Designing a nanobody against a helical patch of an archaeal DNA glycosylase

The surface covered by this nanobody is a mostly helical patch where hydrophobic side chains lie beside acidic ones. It belongs to the 8-oxoguanine DNA glycosylase/AP lyase, a DNA repair enzyme, of a Candidatus Bathyarchaeota archaeon. Every structure here, and every gain, loss or lack of change, is computed rather than measured.

The target sequence: MRDGFVRGLVDRRVSEFLSVYGAGDRRWFEELVFCILTANSSAETGIRCVEALKARGLIFDGSVGDVARVLREAGHRFWRVRAGFIVGARRWVPGLRARVLSFGEPVAMRRWLVSRIKGIGWKESSHFLRNVGILDVAIIDRHILRVMREYGLISWSGRTLTESRYLRYERILKGIAEELGIPVGVLDLYLWYIRTGKVLK

The starting nanobody: QVQLVESGGGLVRPGGSLRLSCAASGSISSLYSIGWYRQAPGKQRELVARIIVFDLLNYADSVKGRFTISRDNAKNAVYLQMNSLKPEDTAVYYCNARLNLYDSEQYWGQGTQVTVSS

Computed backbone of the complex, before any changes:
């Protein structure tokens, strides 16, 4: 793909995702919380906030108020609303992994996540699946949409995507990933590296 | 229509360097991909390096760390810097361009010979 240094960073990150695939419900829920916290925020903010919640035992327990306070202290701009989303999502922790996998295909998995979990849209559900090792999904945020439009691949208006547009744009990215011999969920890491010089999750 | 003309091939000793150039007759900034393939005697043509959409770079494993592809949009040219050359790099090197992801139409240059020999 790219030079050996970048490929090494990407391969290490992918190995981390694949290791999460075999983990249990609690590890999957931690990743879901990360994705709730990265919506309209940065991966750095999401990582910082998850670590702060873990240090206080607040991923799986604690009130909305306790979660909100820790998120606010960690600097999350949307701390009040996201705390509610996290606590509300805790009901799904028992059996989370098996339930998501029961849908078979990533489109069906995302439909369930989007319909059942507040704070999880098509980008967040795709991000979650990729981070737990289901790599055949594209993570299409505003940055990726801007880049795709700049290259003339899409005519995006600036609005949030419908499901059908998300899947149509995902197919374009899958074509590019196939040419490179990588899963589309891995392509995202390279696109962000070109823009930022970093390989995050 | 895109016309591609390679130059810079030649004879070089193992460990040496060469720089290939590919001059294009049309704009290369709008292509799906542009890059280099090579074909050694008795072997199939293989990818060496290419620049694809989003400025993504794609290298064959056998050349990673030794070869560098680049382009100059103002000169409408693509370059392949080949360092630490080995006898197994001996081949005819072809410039190649593709217009679209879903269109199989490709454009090829005439090829330039690279020979790595003592």
């Amino acid at each position: 793909m790219r030079d050996g240094f970048v490929r090494g960073l990407v391969d290490r990150r992918v190995s981390e995702f694949l290791s999460v695939y075999g983990a249990g419900d609690r590890r999957w829920f931690e990743e879901l919380v990360f994705c709730i916290l990265t919506a309209n925020s940065s991966a750095e903010t999401g990582i910082r906030c998850v670590e702060a919640l873990k240090a206080r035992g607040l991923i799986f327990d604690g009130s909305v108020g306790d979660v909100a306070r820790v998120l606010r202290e960690a600097g999350h701009r949307f701390w009040r609303v996201r705390a509610g989303f996290i606590v509300g999502a805790r009901r799904w922790v028992p059996g989370l992994r098996a339930r998501v996998l029961s849908f078979g295909e990533p489109v069906a998995m995302r439909r369930w996540l989007v319909s059942r979990i507040k704070g999880i849209g098509w980008k967040e559900s795709s991000h979650f699946l990729r981070n737990v090792g289901i790599l055949d999904v594209a993570i299409i945020d505003r940055h990726i949409l801007r880049v795709m439009r700049e290259y003339g691949l899409i005519s995006w208006s600036g609005r949030t995507l419908t499901e059908s547009r998300y899947l149509r744009y995902e197919r374009i990215l899958k074509g590019i990933a196939e040419e490179l011999g990588i899963p589309v969920g891995v392509l995202d890491l390279y696109l962000w590296y070109i823009r930022t010089g970093k390989v995050l999750k | 229509q895109v016309q591609l003309v390679e130059s810079g091939g030649g004879l070089v000793r193992p460990g040496g360097s060469l720089r290939l150039s590919c001059a294009a007759s049309g704009s290369i900034s709008s292509l799906y991909s542009i890059g280099w393939y090579r074909q050694a005697p008795g072997k199939q043509r293989e990818l060496v390096a290419r620049i694809i959409v989003f400025d993504l770079l794609n290298y064959a494993d056998s050349v990673k760390g030794r070869f560098t592809i680049s382009r100059d949009n103002a000169k409408n040219a693509v370059y392949l810097q080949m360092n630490s050359l080995k006898p197994e790099d001996t081949a005819v090197y072809y410039c190649n361009a593709r217009l679209n992801l879903y269109d199989s139409e490709q454009y090829w240059g005439q090829g330039t010979q690279v020979t790595v020999s003592s």

Numbering runs sequentially along each chain and follows no antibody scheme. At the start, the binder's CDR2 lays I52, V53, F54, L56 and N58 across the patch, which includes target Y151, I176, L180 and L191. Binder Y32, R50 and R98 gather around target E179, and L101 rests against target G175. Each trial modifies the running best and is compared with it.

Trial 1 makes two replacements in CDR2, L56->W and L57->I. Binder L56 lies against target L191 and I194, while L57 only grazes target M1 and R2. Predicted affinity is lower, and the pair is dropped. The variant cannot be placed reliably, so its contacts are unknown. Tryptophan may be too bulky for the leucine's site, but the two effects cannot be separated.

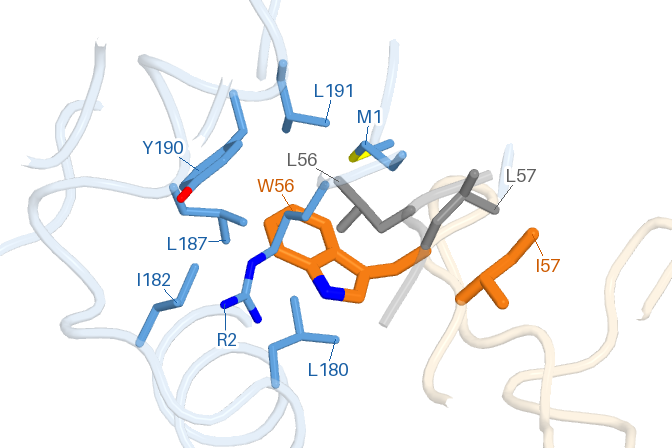
L56->W and L57->I near target M1, R2, L187 and L191, with old side chains gray, new ones orange and target residues blue. Here and below, any dashes link polar atoms that lie close in one sampled model; the discussion ignores those that don't recur across predictions.

Trial 2 changes CDR1 with S29->A and S30->K, where neither serine has a consistent target contact. The pair is predicted to stabilize the complex and joins the running best. K30 forms a salt bridge with target E150 and leans on Y151, which A29 just brushes. The backbone of binder F54 also gains a hydrogen bond to Y151. Lysine's reach and positive charge plausibly suit this acidic edge, although neither replacement is tested alone.

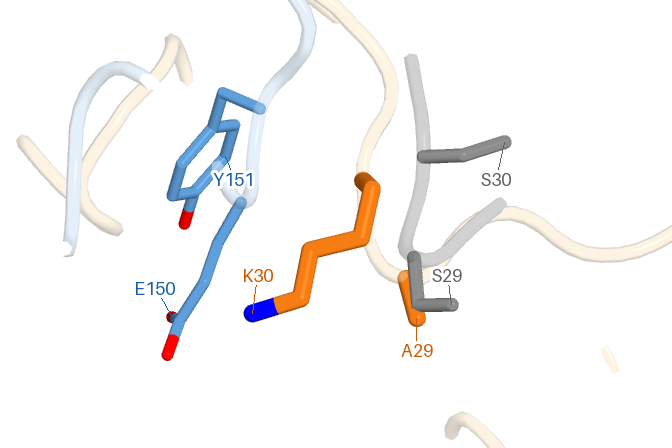
S29->A and S30->K beside target E150 and Y151, with the old binder laid onto the new pose.

Trial 3 combines Y32->K in CDR1 with I52->Y in CDR2. Binder Y32 rests against target E179 and hydrogen bonds to it, and I52 touches target L180. Computed binding goes down sharply, and both are discarded. No trustworthy pose emerges. Lysine might seem a natural partner for glutamate, but it lacks the ring's broad surface, and tyrosine at 52 may crowd the interface or bury a hydroxyl. Either could be responsible.

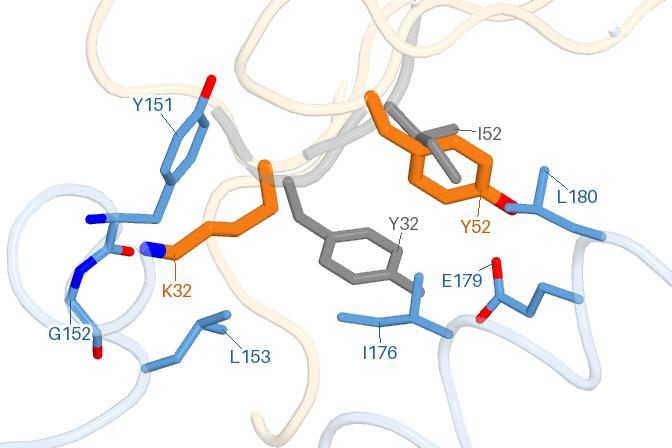
Y32->K and I52->Y near target I176, E179 and L180, with the variant laid onto the earlier design's pose.

Trial 4 is L57->F, at a CDR2 residue that skims target R2. Predicted affinity is essentially unchanged, so leucine stays. The new ring meets target M1, but a contact at the very end of the chain is probably too peripheral to matter.

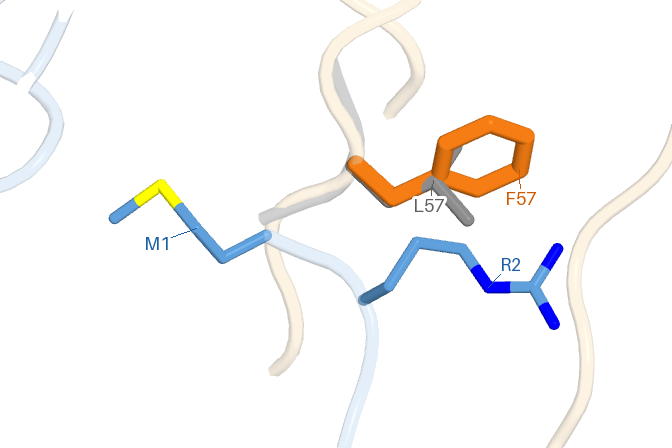
L57->F beside target M1 and R2.

In trial 5, I52->L replaces the binder residue touching target L180 with its isomer. The variant is far superior by the score and becomes the running best. L52 still touches L180, but binder Y32 now reaches target I176, and binder L56 reaches target L187. Isoleucine branches at the beta carbon, next to the backbone, whereas leucine branches one carbon further out. That difference in shape may let the neighboring side chains settle more closely onto the target.

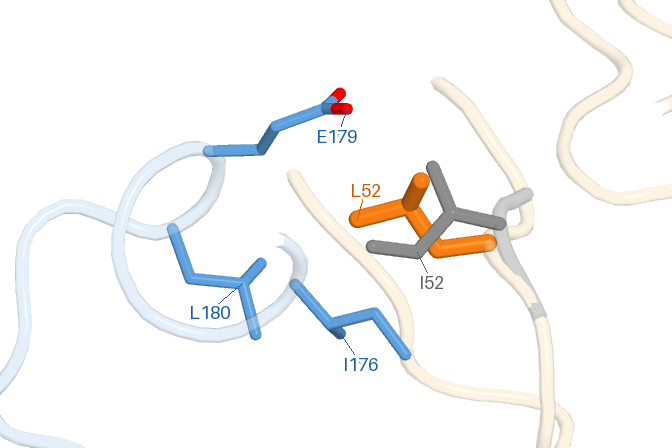
I52->L with target I176, E179 and L180.

Trial 6, Y32->N, removes a binder ring that contacts target I176 and E179 and hydrogen bonds to the latter. This is expected to hurt, and tyrosine is retained. N32 bonds to the backbone of target Y151 instead. A few hydrophobic contacts appear elsewhere, but binder K30 and F54 lose their packing against Y151, and R50 loses its bond to the E179 backbone. Asparagine is probably too short to serve both I176 and E179.

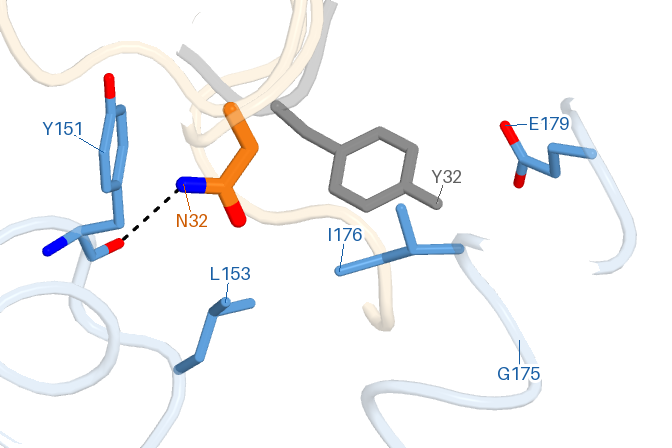
Y32->N among target Y151, I176 and E179.

Trial 7 tests R50->K in CDR2, where the arginine makes both a salt bridge and a backbone hydrogen bond with target E179. Computed binding holds about level, and R50 remains. Lysine keeps the salt bridge, while binder N58 takes over the backbone bond. Binder R98 loses its own bridge to E179, and L52 and L56 add contacts. These exchanges appear to cancel, suggesting that either positive side chain can serve.

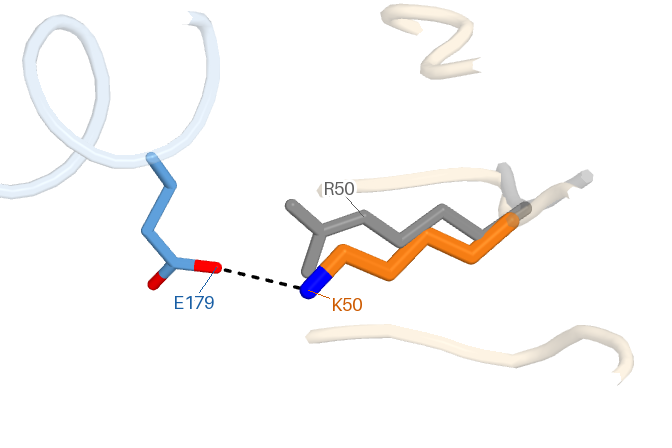
R50->K facing target E179.

Trial 8 moves to CDR3 with L101->Q. In the running best, this leucine has only a glancing contact with target I172. The replacement is predicted to stabilize the complex and is carried forward. Q101 lies against I172 and hydrogen bonds to its backbone. Even beside a hydrophobic residue there can be an available main-chain group, and glutamine's amide likely exploits one that leucine cannot.

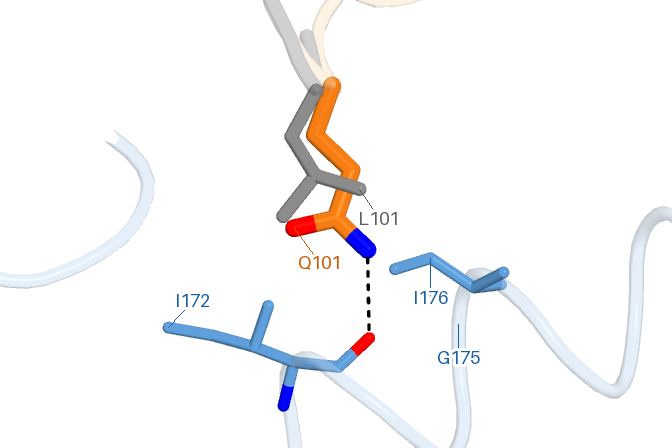
L101->Q near target I172, G175 and I176.

Trial 9 pairs F54->H with L56->Y. Binder F54 sits in a pocket lined by target V147, M148, Y151, L153, L173, I176 and L191, and L56 touches target L187, L191 and I194. Predicted affinity is much lower, so neither is kept. The binder's position becomes too uncertain to read contacts. Both replacements bring polar groups to a hydrophobic surface, where shedding water would probably be costly.

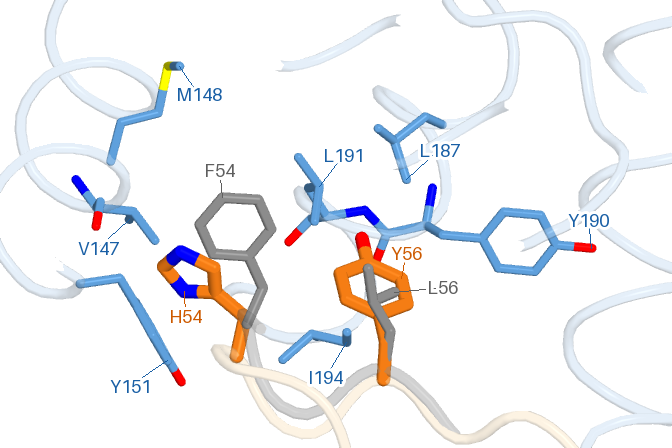
F54->H and L56->Y near target V147, M148, L187 and L191, with the variant laid onto the earlier design's pose.

Trial 10 brings D55->F and Q101->V. Binder D55 lightly touches target Y151 and I194, while Q101 holds its backbone bond to target I172. The pair is predicted to destabilize the complex strongly and is set aside. F55 makes only the same faint contacts, and V101 touches target L153 in place of I172. Valine's side chain cannot hydrogen bond, which may explain part of the loss, but removing the aspartate could matter too.

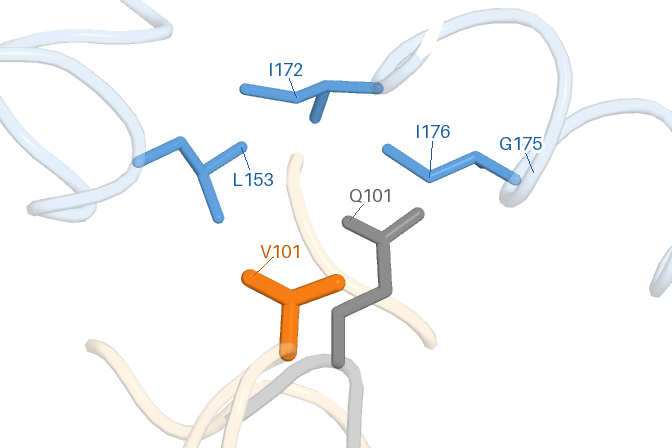
Q101->V near target L153, I172 and I176.

Trial 11, L52->F, enlarges the binder side chain resting on target L180. It is expected neither to help nor to hurt, and leucine stays. F52 touches both L180 and E179, but binder Y32 no longer lies against E179, and L56 loses target L187. The ring seems to gain contact at its neighbors' expense. Like leucine, it has no beta branch, which fits the shape argument from trial 5.

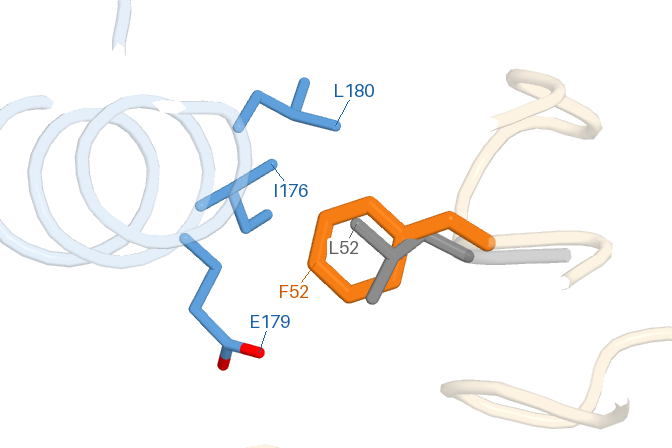
L52->F with target I176, E179 and L180.

In trial 12 the replacements are L56->I and N58->W. Binder L56 spans target L187, L191 and I194, and N58 touches target L180. The variant is far inferior by the score and is not adopted. I56 contacts L180 and L191 but gives up L187 and I194, while W58 scarcely reaches L180. Both seem to fit less well, and the larger side chain evidently brings no extra contact.

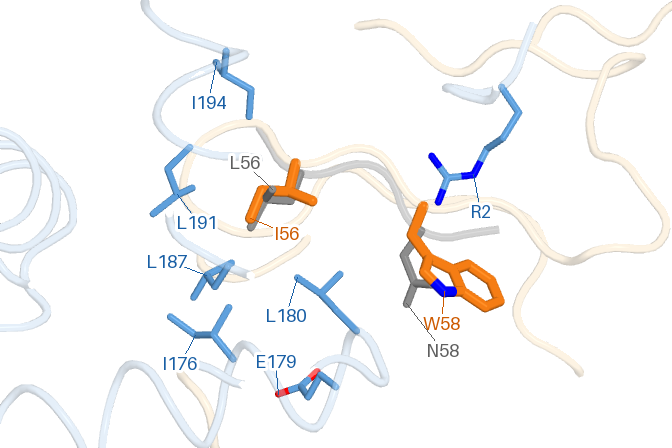
L56->I and N58->W near target L180, L187, L191 and I194.

Trial 13 applies L31->R in CDR1 and F54->I. Binder L31 brushes target Y151, and F54 fills the hydrophobic pocket described in trial 9. Computed binding falls steeply, leaving the running best as it is. The model finds no dependable arrangement for the complex. Isoleucine is hydrophobic but may not fill the space of a flat ring, although the added arginine could also contribute.

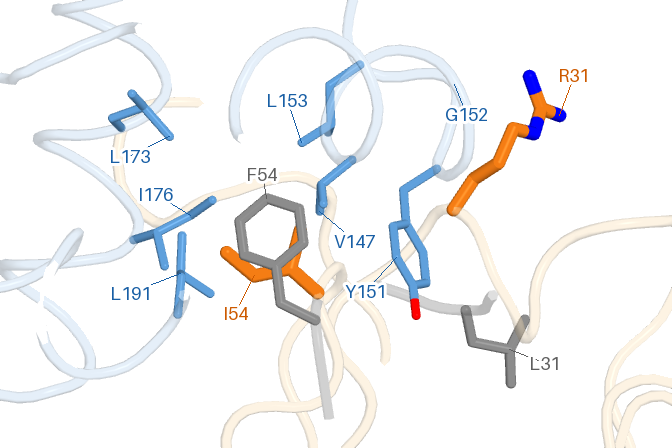
L31->R and F54->I near target V147, Y151, L173 and L191.

Trial 14 tries K30->I with Y32->H. At this stage binder K30 leans on target Y151 without a steady salt bridge, and Y32 contacts target I176 and E179. Predicted affinity is lower, and the pair is left behind. I30 still touches Y151, and H32 keeps the contact and hydrogen bond with E179 but misses I176. The shorter reach at 32 echoes trial 6, though losing the positive charge near target E150 may count as well.

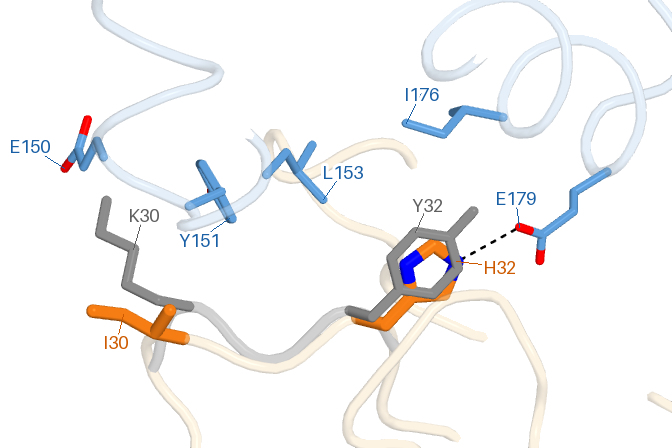
K30->I and Y32->H beside target E150, Y151, I176 and E179.

Trial 15 makes L99->P and Y102->D, at CDR3 positions with no lasting target contact. Computed binding goes up, and both enter the running best. Neither new residue engages the target. Elsewhere, binder K30 regains its salt bridge with target E150, and F54 picks up target I144 while losing its packing against Y151 and L153. Direct contacts do not explain the result; a change in the loop's shape or stiffness is one possibility.

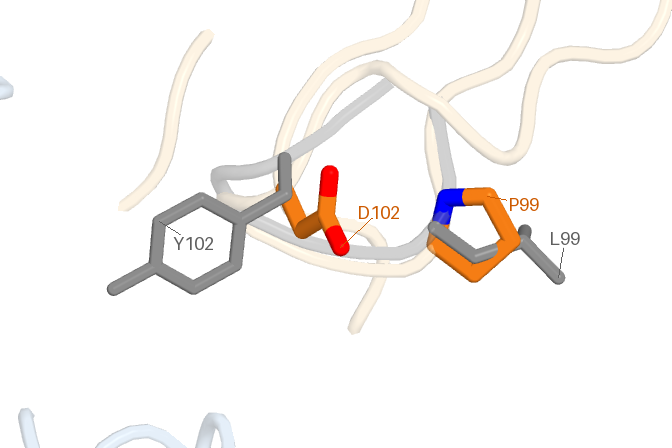
L99->P and Y102->D, with no target residue close enough to be drawn.

Trial 16 is L56->F, at a binder leucine now touching target L180, L187, L191 and I194. The replacement is expected to hurt, so L56 stays. F56 exchanges I194 for target Y190, and binder F54 shifts away from I144, back toward Y151 and L153. The ring may disturb how the two side chains share this surface. This single change agrees with the paired trials that put tryptophan, tyrosine or isoleucine here.

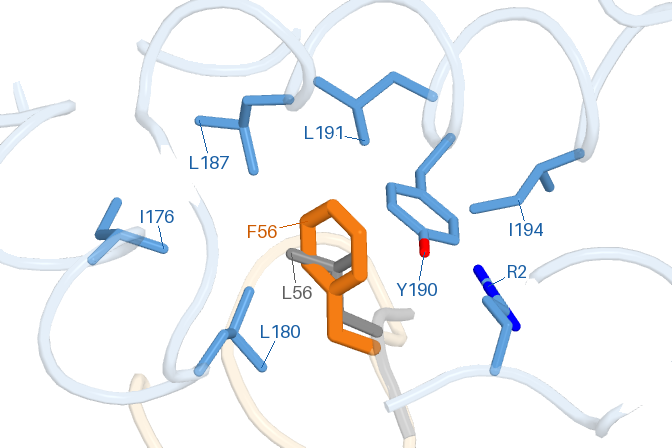
L56->F among target L180, L187, Y190, L191 and I194.

The best design overall comes from trial 15 and carries S29->A, S30->K, I52->L, L99->P, L101->Q and Y102->D. Its predicted affinity is much higher than that of the starting nanobody, and its interface is modelled with confidence.

The final sequence: QVQLVESGGGLVRPGGSLRLSCAASGSIAKLYSIGWYRQAPGKQRELVARILVFDLLNYADSVKGRFTISRDNAKNAVYLQMNSLKPEDTAVYYCNARPNQDDSEQYWGQGTQVTVSS

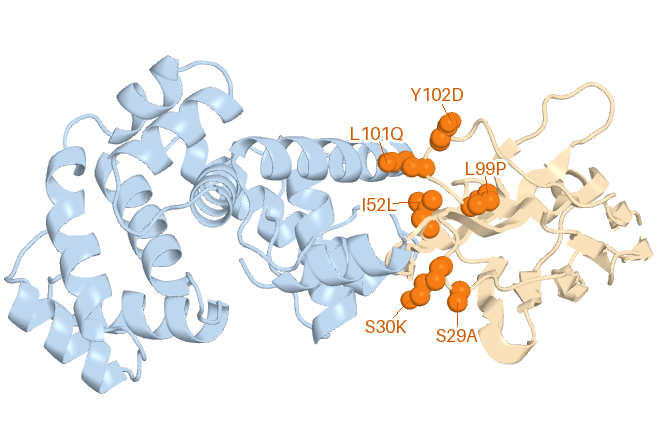
The whole final complex, with the target pale blue, the binder pale orange and side chains that differ from the start as orange spheres.

For this target, the predictions favor a closely fitted hydrophobic core in CDR2. Binder F54 occupies the pocket of target I144, V147, M148, L173 and L191, with V53 alongside, and leucine at 56 covers target L180, L187, L191 and I194. Position 52 prefers leucine to isoleucine and tolerates phenylalanine.

Around that core, they favor tyrosine at binder 32 to reach both target I176 and E179, arginine or lysine at 50 with R98 beside E179, and glutamine at 101 for the backbone of target I172. Lysine at 30, facing target E150, is supported only as part of a pair, as are A29, P99 and D102. The predictions discourage larger or beta-branched side chains at 56, shorter ones at 32, and replacing F54, though much of that evidence also comes from paired changes. Extra bulk at 57 brings no predicted benefit.